User: The target is a heat shock protein DnaJ domain-containing protein from Nostocales, possibly just one domain: MYAIALAEALAERLPEDAEVRQWQAIAYQIWGRALIAEKQLLKARIYLKKALKTDPNNKSLFQEVERDFQKLEQVF

The starting nanobody is: QVQLQESGGGLVQAGGSLRLSCAASGNIDDFFRMGWYRQAPGKEREFVAAILNNGLTNYADSVKGRFTISRDNAKNTVYLQMNSLKPEDTAVYYCASGFRDYWGQGTQVTVSS

Modelled complex:
Amino acid sequence: MYAIALAEALAERLPEDAEVRQWQAIAYQIWGRALIAEKQLLKARIYLKKALKTDPNNKSLFQEVERDFQKLEQVF
Amino acid sequence: QVQLQESGGGLVQAGGSLRLSCAASGNIDDFFRMGWYRQAPGKEREFVAAILNNGLTNYADSVKGRFTISRDNAKNTVYLQMNSLKPEDTAVYYCASGFRDYWGQGTQVTVSS
């Protein structure tokens, strides 16, 4: 949660910086995974979507987010 | 509201090919990511392939090299070209938009030996 707030603050200052977008997307993904572990599945879906939309050209992120969604399907 | 309609399923011999289509209508923001899933009898629904609106694709290992996902953004339509089909590909195939927020009704694909 704090990592997301810091990443969003930095992205607001440097919205076109690719490295900032990558950090923001990673923060969203990490938070989404934590929410899966705590079984907050609707919230987890939201942050995993935000991760992918934040850095959409990142192939490895796309693959990891798809695996994270598969974990959501198993819990649902 | 999003509506998804699959078509193109059917019966095919092993080694054959089929092309599935998914026509989508509704809020364009929900079509950022489109995907195909399948469910064989007695099994859980599994991921097959996904495509983003920028053309980036992802495939399940079991279909890599045989299946190709593509999209036509002007028509809001996603395709799944299935080549070298095997009996284990037999399933109901579902189109999904978003991250499984909306699902089609499914189309049956049956691959005979």
């Amino acid at each position: 949660m704090y990592a997301i707030a810091l990443a969003e603050a930095l992205a607001e200052r440097l919205p076109e910086d690719a490295e900032v977008r990558q950090w923001q997307a990673i923060a969203y993904q990490i938070w989404g995974r934590a929410l899966i572990a705590e079984k907050q599945l609707l919230k987890a879906r939201i942050y995993l979507k935000k991760a992918l939309k934040t850095d959409p050209n990142n192939k490895s992120l796309f693959q990891e987010v798809e695996r994270d969604f598969q974990k959501l399907e198993q819990v649902f | 509201q999003v509506q998804l309609q699959e078509s193109g399923g059917g019966l095919v011999q092993a080694g054959g090919s089929l092309r599935l289509s998914c026509a989508a209508s509704g809020n364009i923001d929900d079509f950022f990511r489109m995907g195909w899933y399948r469910q064989a009898p007695g099994k859980e629904r599994e991921f097959v392939a996904a495509i983003l609106n920028n053309g980036l694709t992802n495939y399940a290992d079991s279909v890599k090299g045989r299946f190709t996902i593509s999209r036509d953004n002007a028509k809001n339509t996603v395709y799944l070209q299935m080549n070298s089909l095997k009996p284990e590909d037999t399933a109901v195939y579902y189109c999904a938009s978003g991250f499984r927020d909306y699902w089609g009704q499914g189309t049956q694909v049956t691959v005979s030996s």

Where do they meet?

Model: On a mostly helical target surface, where Leu52, Phe62 and Phe69 lie among charged residues such as Arg45, Lys49, Glu66 and Glu73, beside a loop carrying Pro56 and Asn57. Numbering is sequential along each chain, not an antibody scheme. All structures and binding effects here are predictions, and experiments might disagree.

User: Does p.Phe32Tyr + p.Arg100Phe tend to improve or spoil binding?

Model: It seems to do neither in the predictions, so the baseline stays. Originally, binder Phe32 in CDR1 rests against target Leu52, Lys53 and Pro56, and Arg100 in CDR3 against target Phe69 and Glu73. The variant's pose is too uncertain to interpret.

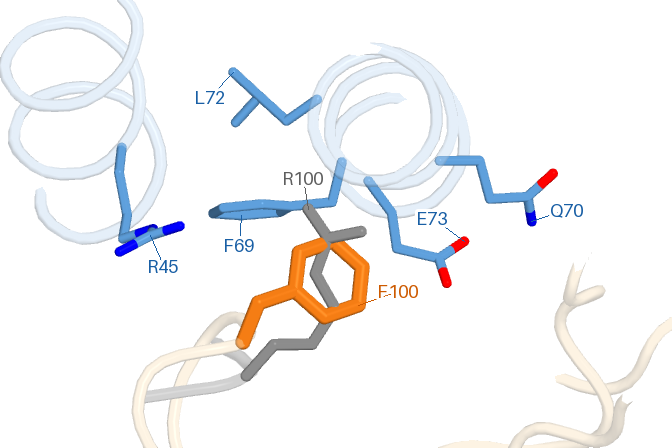
The p.Arg100Phe change, old side chain gray and new orange, with target Arg45, Phe69, Gln70 and Glu73 in blue. Dashes in these pictures mark polar contacts in a single prediction; the text goes by what most predictions agree on, which may be fewer bonds.

User: Does p.Arg33His + p.Asn58Ser improve binding, or is it a liability?

Model: It improves predicted binding and becomes the baseline. In CDR1, His33 trades a salt bridge with target Glu66 for a hydrogen bond and adds contact with target Phe62. Binder Arg100 now pairs with that glutamate, perhaps because the shorter histidine leaves room. Ser58 in CDR2 keeps target Phe62 but loses Gln63.

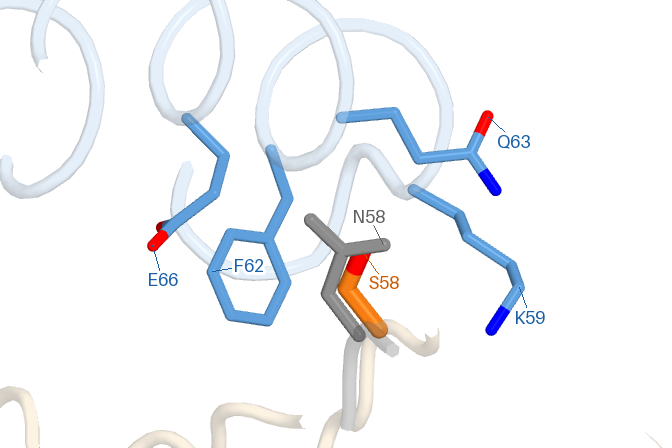
The p.Asn58Ser change beside target Lys59, Phe62, Gln63 and Glu66.

User: Does p.Ile51Leu + p.Leu56Ile make the binder stickier?

Model: No, about equally sticky in the model, and the baseline stands. Binder position 51 hardly reaches the target either way. Nearby in CDR2, Ile56 keeps target Lys59 but loses Asn57 and Phe62; new contacts elsewhere may compensate.

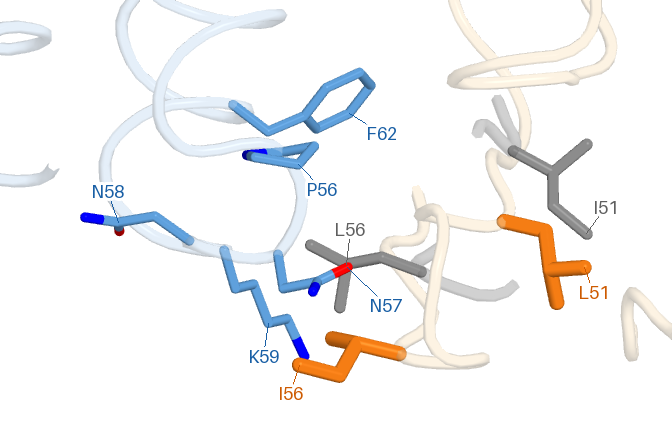
The p.Leu56Ile and p.Ile51Leu changes near target Asn57, Lys59 and Phe62.

User: What happens to affinity with p.Phe31Leu + p.Ser58Asn?

Model: Predicted affinity rises sharply, making this the baseline. Restored binder Asn58 reaches target Gln63 again, and binder Arg100 gains target Gln70. CDR1 position 31 has no lasting target contact before or after, so any contribution is probably indirect. Neither change can be credited alone.

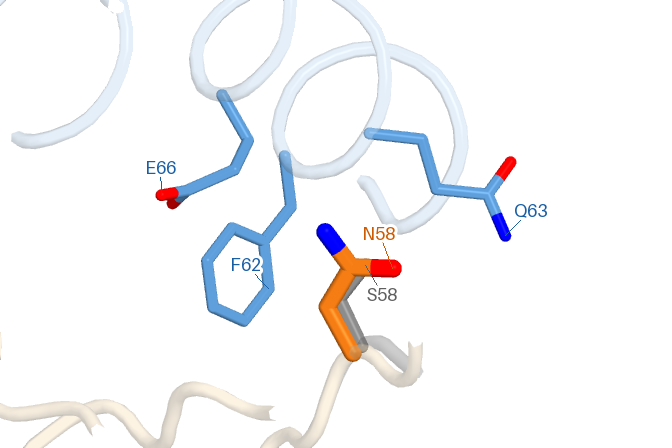
The p.Ser58Asn change beside target Phe62, Gln63 and Glu66.

User: Does p.Asp29Tyr + p.Phe32Asp tend to help or spoil binding?

Model: It tends to spoil predicted binding badly. Binder Asp29 only grazed target Lys53, but Phe32 covered Lys53 and Pro56, and neither replacement holds a contact. A small, charged aspartate is probably a poor cover for proline's nonpolar ring.

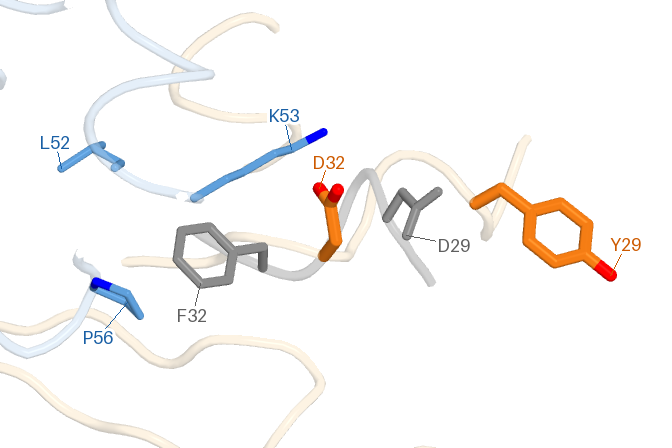
The p.Phe32Asp and p.Asp29Tyr changes near target Leu52, Lys53 and Pro56.

User: Is p.Gly98Ser + p.Phe99Tyr an improvement or a liability?

Model: A major predicted liability. In CDR3, Ser98 gains a hydrogen bond to target Lys49, and Tyr99 keeps phenylalanine's contacts with target Lys49, Leu52 and Phe69. Binder Arg100 loses its bond to target Glu66's backbone, but the contacts hardly explain so large a drop.

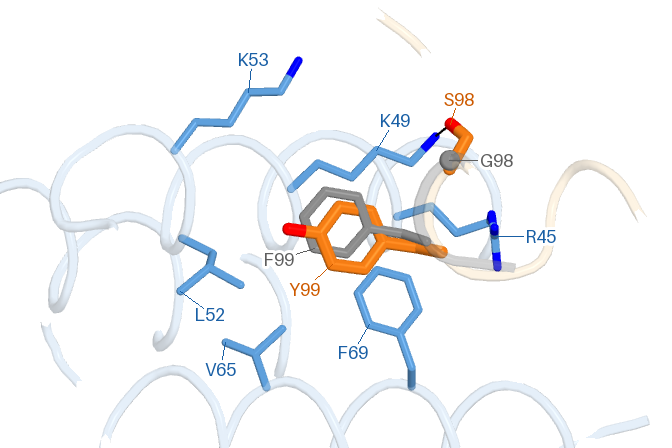
The p.Phe99Tyr and p.Gly98Ser changes near target Lys49, Leu52 and Phe69.

User: Is the binder stickier with p.Leu56Ile + p.Arg100Trp?

Model: No, far less sticky in the model. Binder Arg100 formed salt bridges with target Glu66 and Glu73, which uncharged tryptophan cannot; it keeps only Phe69. Binder Ile56 retains just target Phe62, and neighboring Thr57 loses its backbone hydrogen bond to target Lys59.

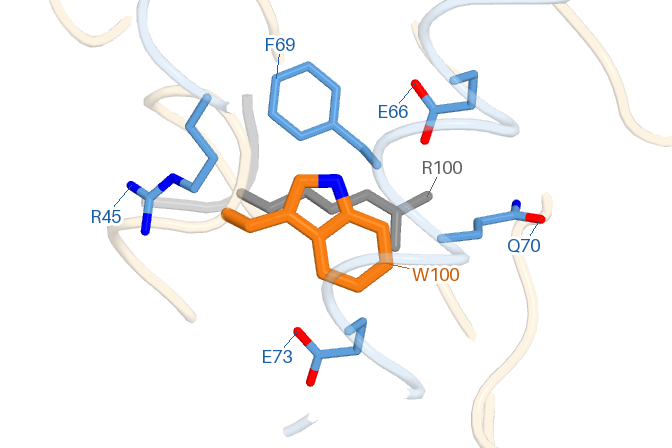
The p.Arg100Trp change beside target Glu66, Phe69, Gln70 and Glu73.

User: How does affinity respond to p.Ile51Ser + p.Leu56Ile?

Model: Predicted affinity falls. Binder position 51 stays marginal, while Ile56 again loses target Asn57 and Lys59, and binder Thr57's backbone bond goes too. Isoleucine's earlier branching may fit less well, although it was tolerated alongside p.Ile51Leu on a previous baseline.

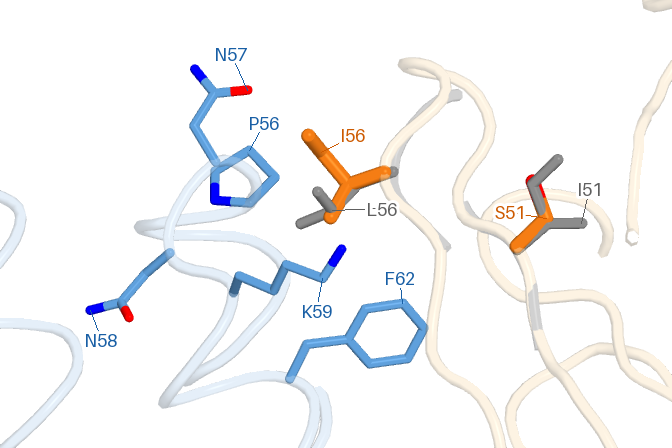
The p.Leu56Ile and p.Ile51Ser changes near target Asn57, Lys59 and Phe62.

User: Would p.His33Trp + p.Thr57Pro tend to improve binding or spoil it?

Model: It is predicted to spoil it severely. Binder Trp33 still meets target Phe62 but loses the hydrogen bond to Glu66. Binder Pro57 loses the backbone bond to target Lys59. The pose shifts, possibly through tryptophan's bulk or proline's rigidity.

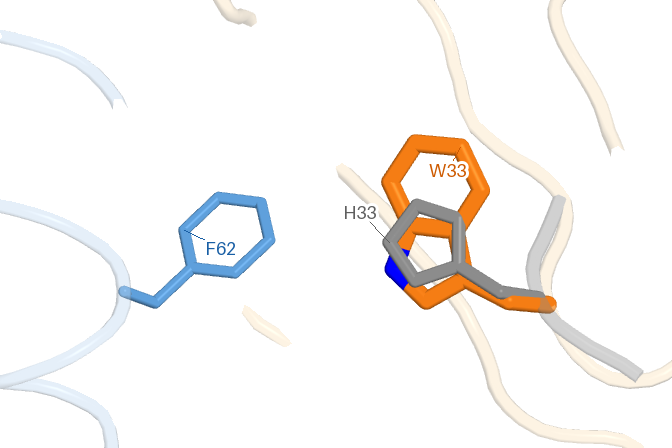
The p.His33Trp change beside target Phe62, with the old binder laid onto the new pose.

User: Does p.Asn54Asp + p.Arg100Phe improve binding, or is it a liability?

Model: It's a large liability in the predictions. Binder Asn54 in CDR2 hydrogen-bonded to target Asn57 and Pro56's backbone; aspartate, lacking the amide donor, only brushes them. Binder Phe100 touches target Phe69 and Glu73 but forfeits the salt bridges, which the starting design lacked when this change was first tried.

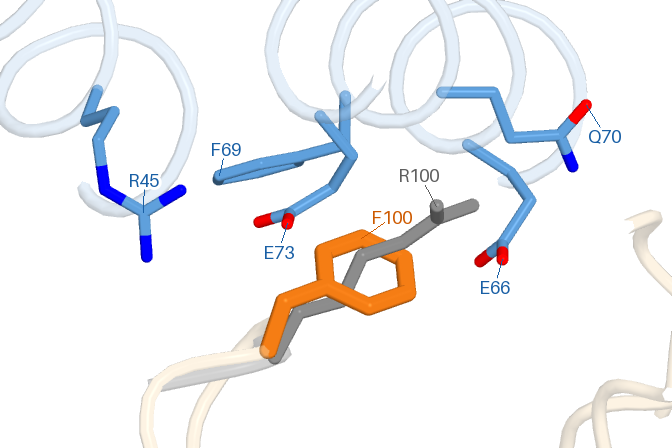
The p.Arg100Phe change beside target Glu66, Phe69, Gln70 and Glu73.

User: Does p.Ala50Ser + p.Phe99Met make it stickier?

Model: No, it is modelled as much less sticky. In CDR2, Ser50 exchanges alanine's contact with target Phe62 for a hydrogen bond to Glu66. Binder Met99 keeps phenylalanine's partners, but a flexible chain may fill the space less well than a flat ring.

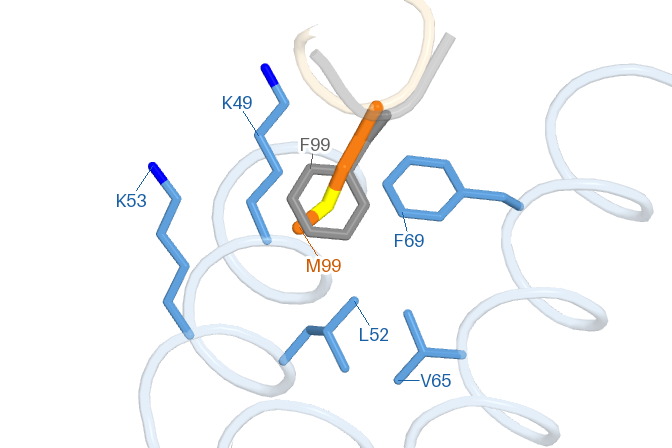
The p.Phe99Met change among target Lys49, Leu52 and Phe69.

User: What does p.Phe32Leu + p.Phe99Ile do to affinity?

Model: Predicted affinity falls steeply. The binder gives up the rings that met target Lys53 and Pro56, and Lys49, Leu52 and Phe69, respectively. No reliable pose emerges, so it is only an inference that smaller hydrophobic side chains cannot stand in.

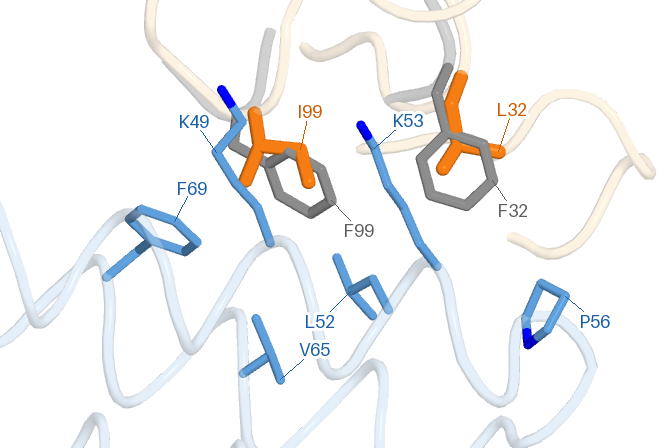
The p.Phe99Ile and p.Phe32Leu changes near target Leu52, Pro56 and Phe69.

User: Does p.Phe99Glu + p.Arg100Asn tend to improve or spoil binding?

Model: It tends to spoil it in the model. Binder Glu99 loses target Leu52, a poor partner for a charge. Binder Asn100 hydrogen-bonds to target Glu73 but replaces neither salt bridge, and binder Asp101 loses its pairing with target Arg45.

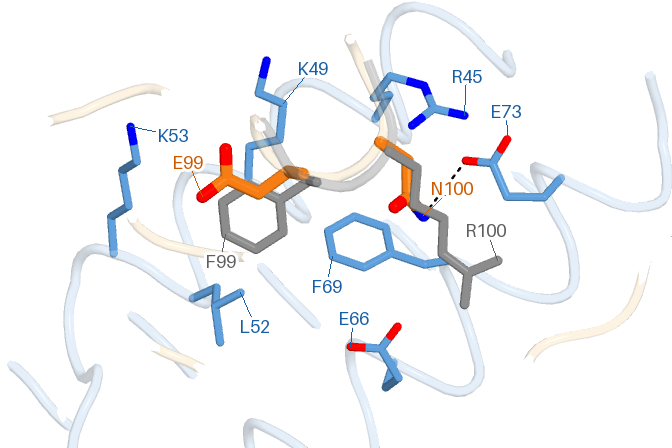
The p.Phe99Glu and p.Arg100Asn changes near target Arg45, Leu52, Glu66 and Glu73.

User: Is p.Leu56Gln + p.Phe99Val a gain or a liability?

Model: A predicted liability. Binder Gln56 gains a hydrogen bond to target Asn57's backbone but loses Lys59. Binder Val99 no longer reaches target Leu52, plausibly because it is too short, and binder His33 loses its bond to target Glu66.

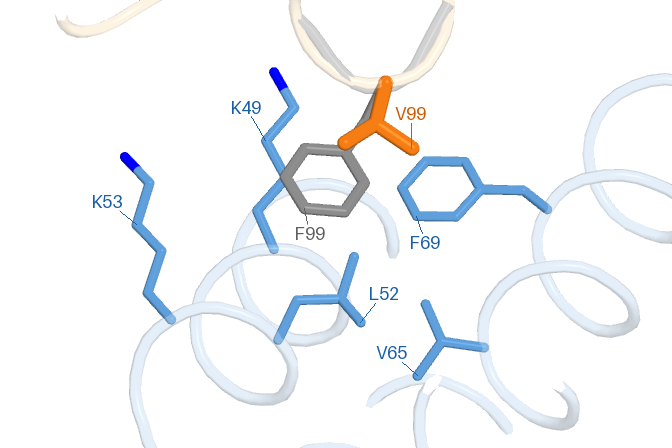
The p.Phe99Val change among target Lys49, Leu52 and Phe69.

User: Does p.Ile51Thr + p.Leu52Arg make the binder stickier?

Model: No, far less sticky by prediction. Binder Ile51 was peripheral, whereas binder Leu52 in CDR2 nestled against target Leu52 and Phe62. A charge would plausibly be unwelcome there, but the variant has no trustworthy pose to confirm that.

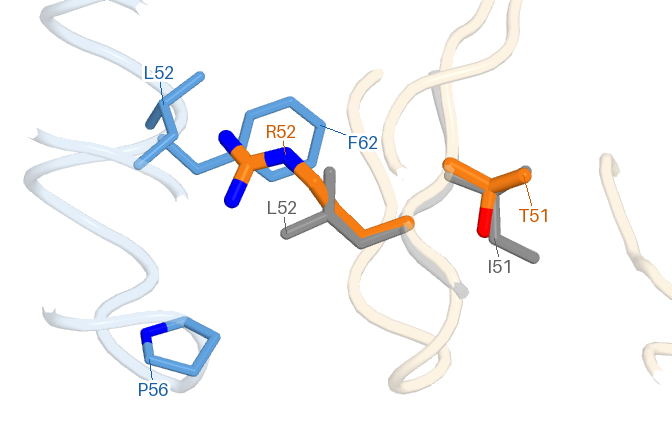
The p.Leu52Arg and p.Ile51Thr changes near target Leu52, Pro56 and Phe62.

User: What happens to affinity with p.Phe32Trp + p.Arg100Thr?

Model: Computed affinity falls. Binder Trp32 keeps target Lys53 and gains Lys49 and Leu52, but leaves Pro56. Binder Thr100 hydrogen-bonds to target Arg45 and Glu73, which probably does not repay the lost salt bridges.

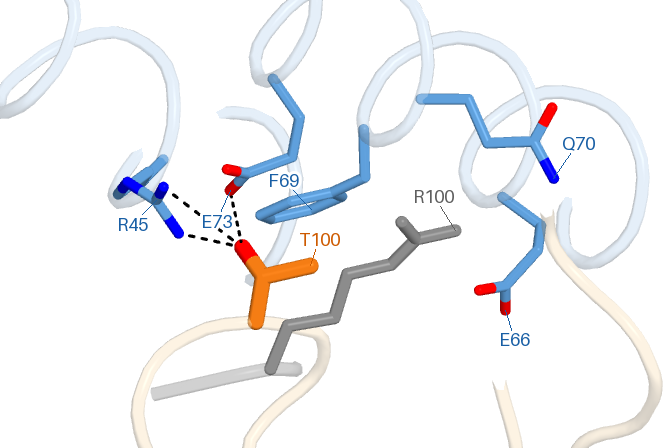
The p.Arg100Thr change beside target Arg45, Glu66, Phe69 and Glu73.

User: Does p.Asp29Leu + p.Asp101Tyr tend to improve or spoil binding?

Model: It is expected to spoil it badly. Binder Asp29 had little contact, but Asp101 in CDR3 formed salt bridges with target Arg45 and Lys49. Losing that charge is a likely cause, though the variant's pose is unresolved.

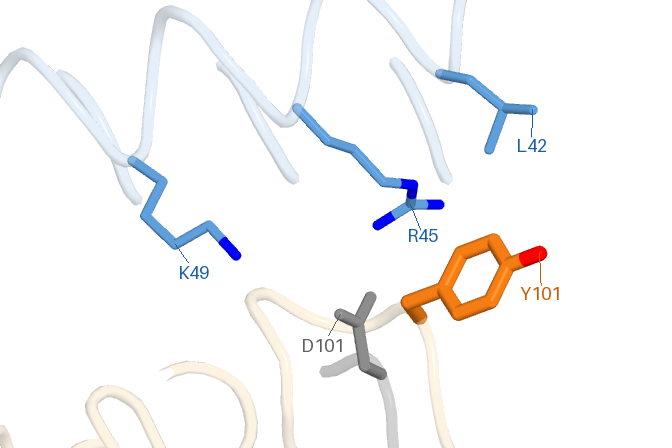
The p.Asp101Tyr change beside target Leu42, Arg45 and Lys49.

User: Which design comes out best, and what does this target want?

Model: The best carries p.Phe31Leu + p.Arg33His, with a confidently modelled interface and far better predicted binding than the start: QVQLQESGGGLVQAGGSLRLSCAASGNIDDLFHMGWYRQAPGKEREFVAAILNNGLTNYADSVKGRFTISRDNAKNTVYLQMNSLKPEDTAVYYCASGFRDYWGQGTQVTVSS

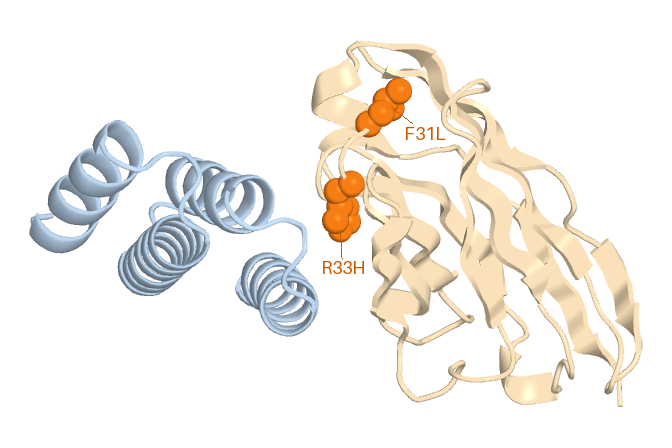
The final complex, target pale blue and binder pale orange, with side chains that differ from the start as orange spheres.

Since changes came in pairs, individual preferences are inferences. The predictions favor nonpolar cover from the binder: Phe99 against target Leu52 and Phe69, Phe32 against target Pro56, and Ala50, Leu52 and Leu56 around target Phe62.

They also favor matched charges, with binder Arg100 reaching target Glu66 and Glu73, and binder Asp101 facing target Arg45 and Lys49. Binder His33 offers both ring contact and a hydrogen bond, with framework Tyr37 and Arg45 adding polar support. Binder Asn54 and Thr57's backbone hold the target's Pro56 to Lys59 stretch, while binder Asn58 reaches target Gln63.

They disfavor putting charge on the nonpolar patches, neutralizing binder position 100 or 101, placing proline at 57, or replacing Phe99, even with tyrosine. A new hydrogen bond is no guarantee of better predicted binding when established contacts are lost.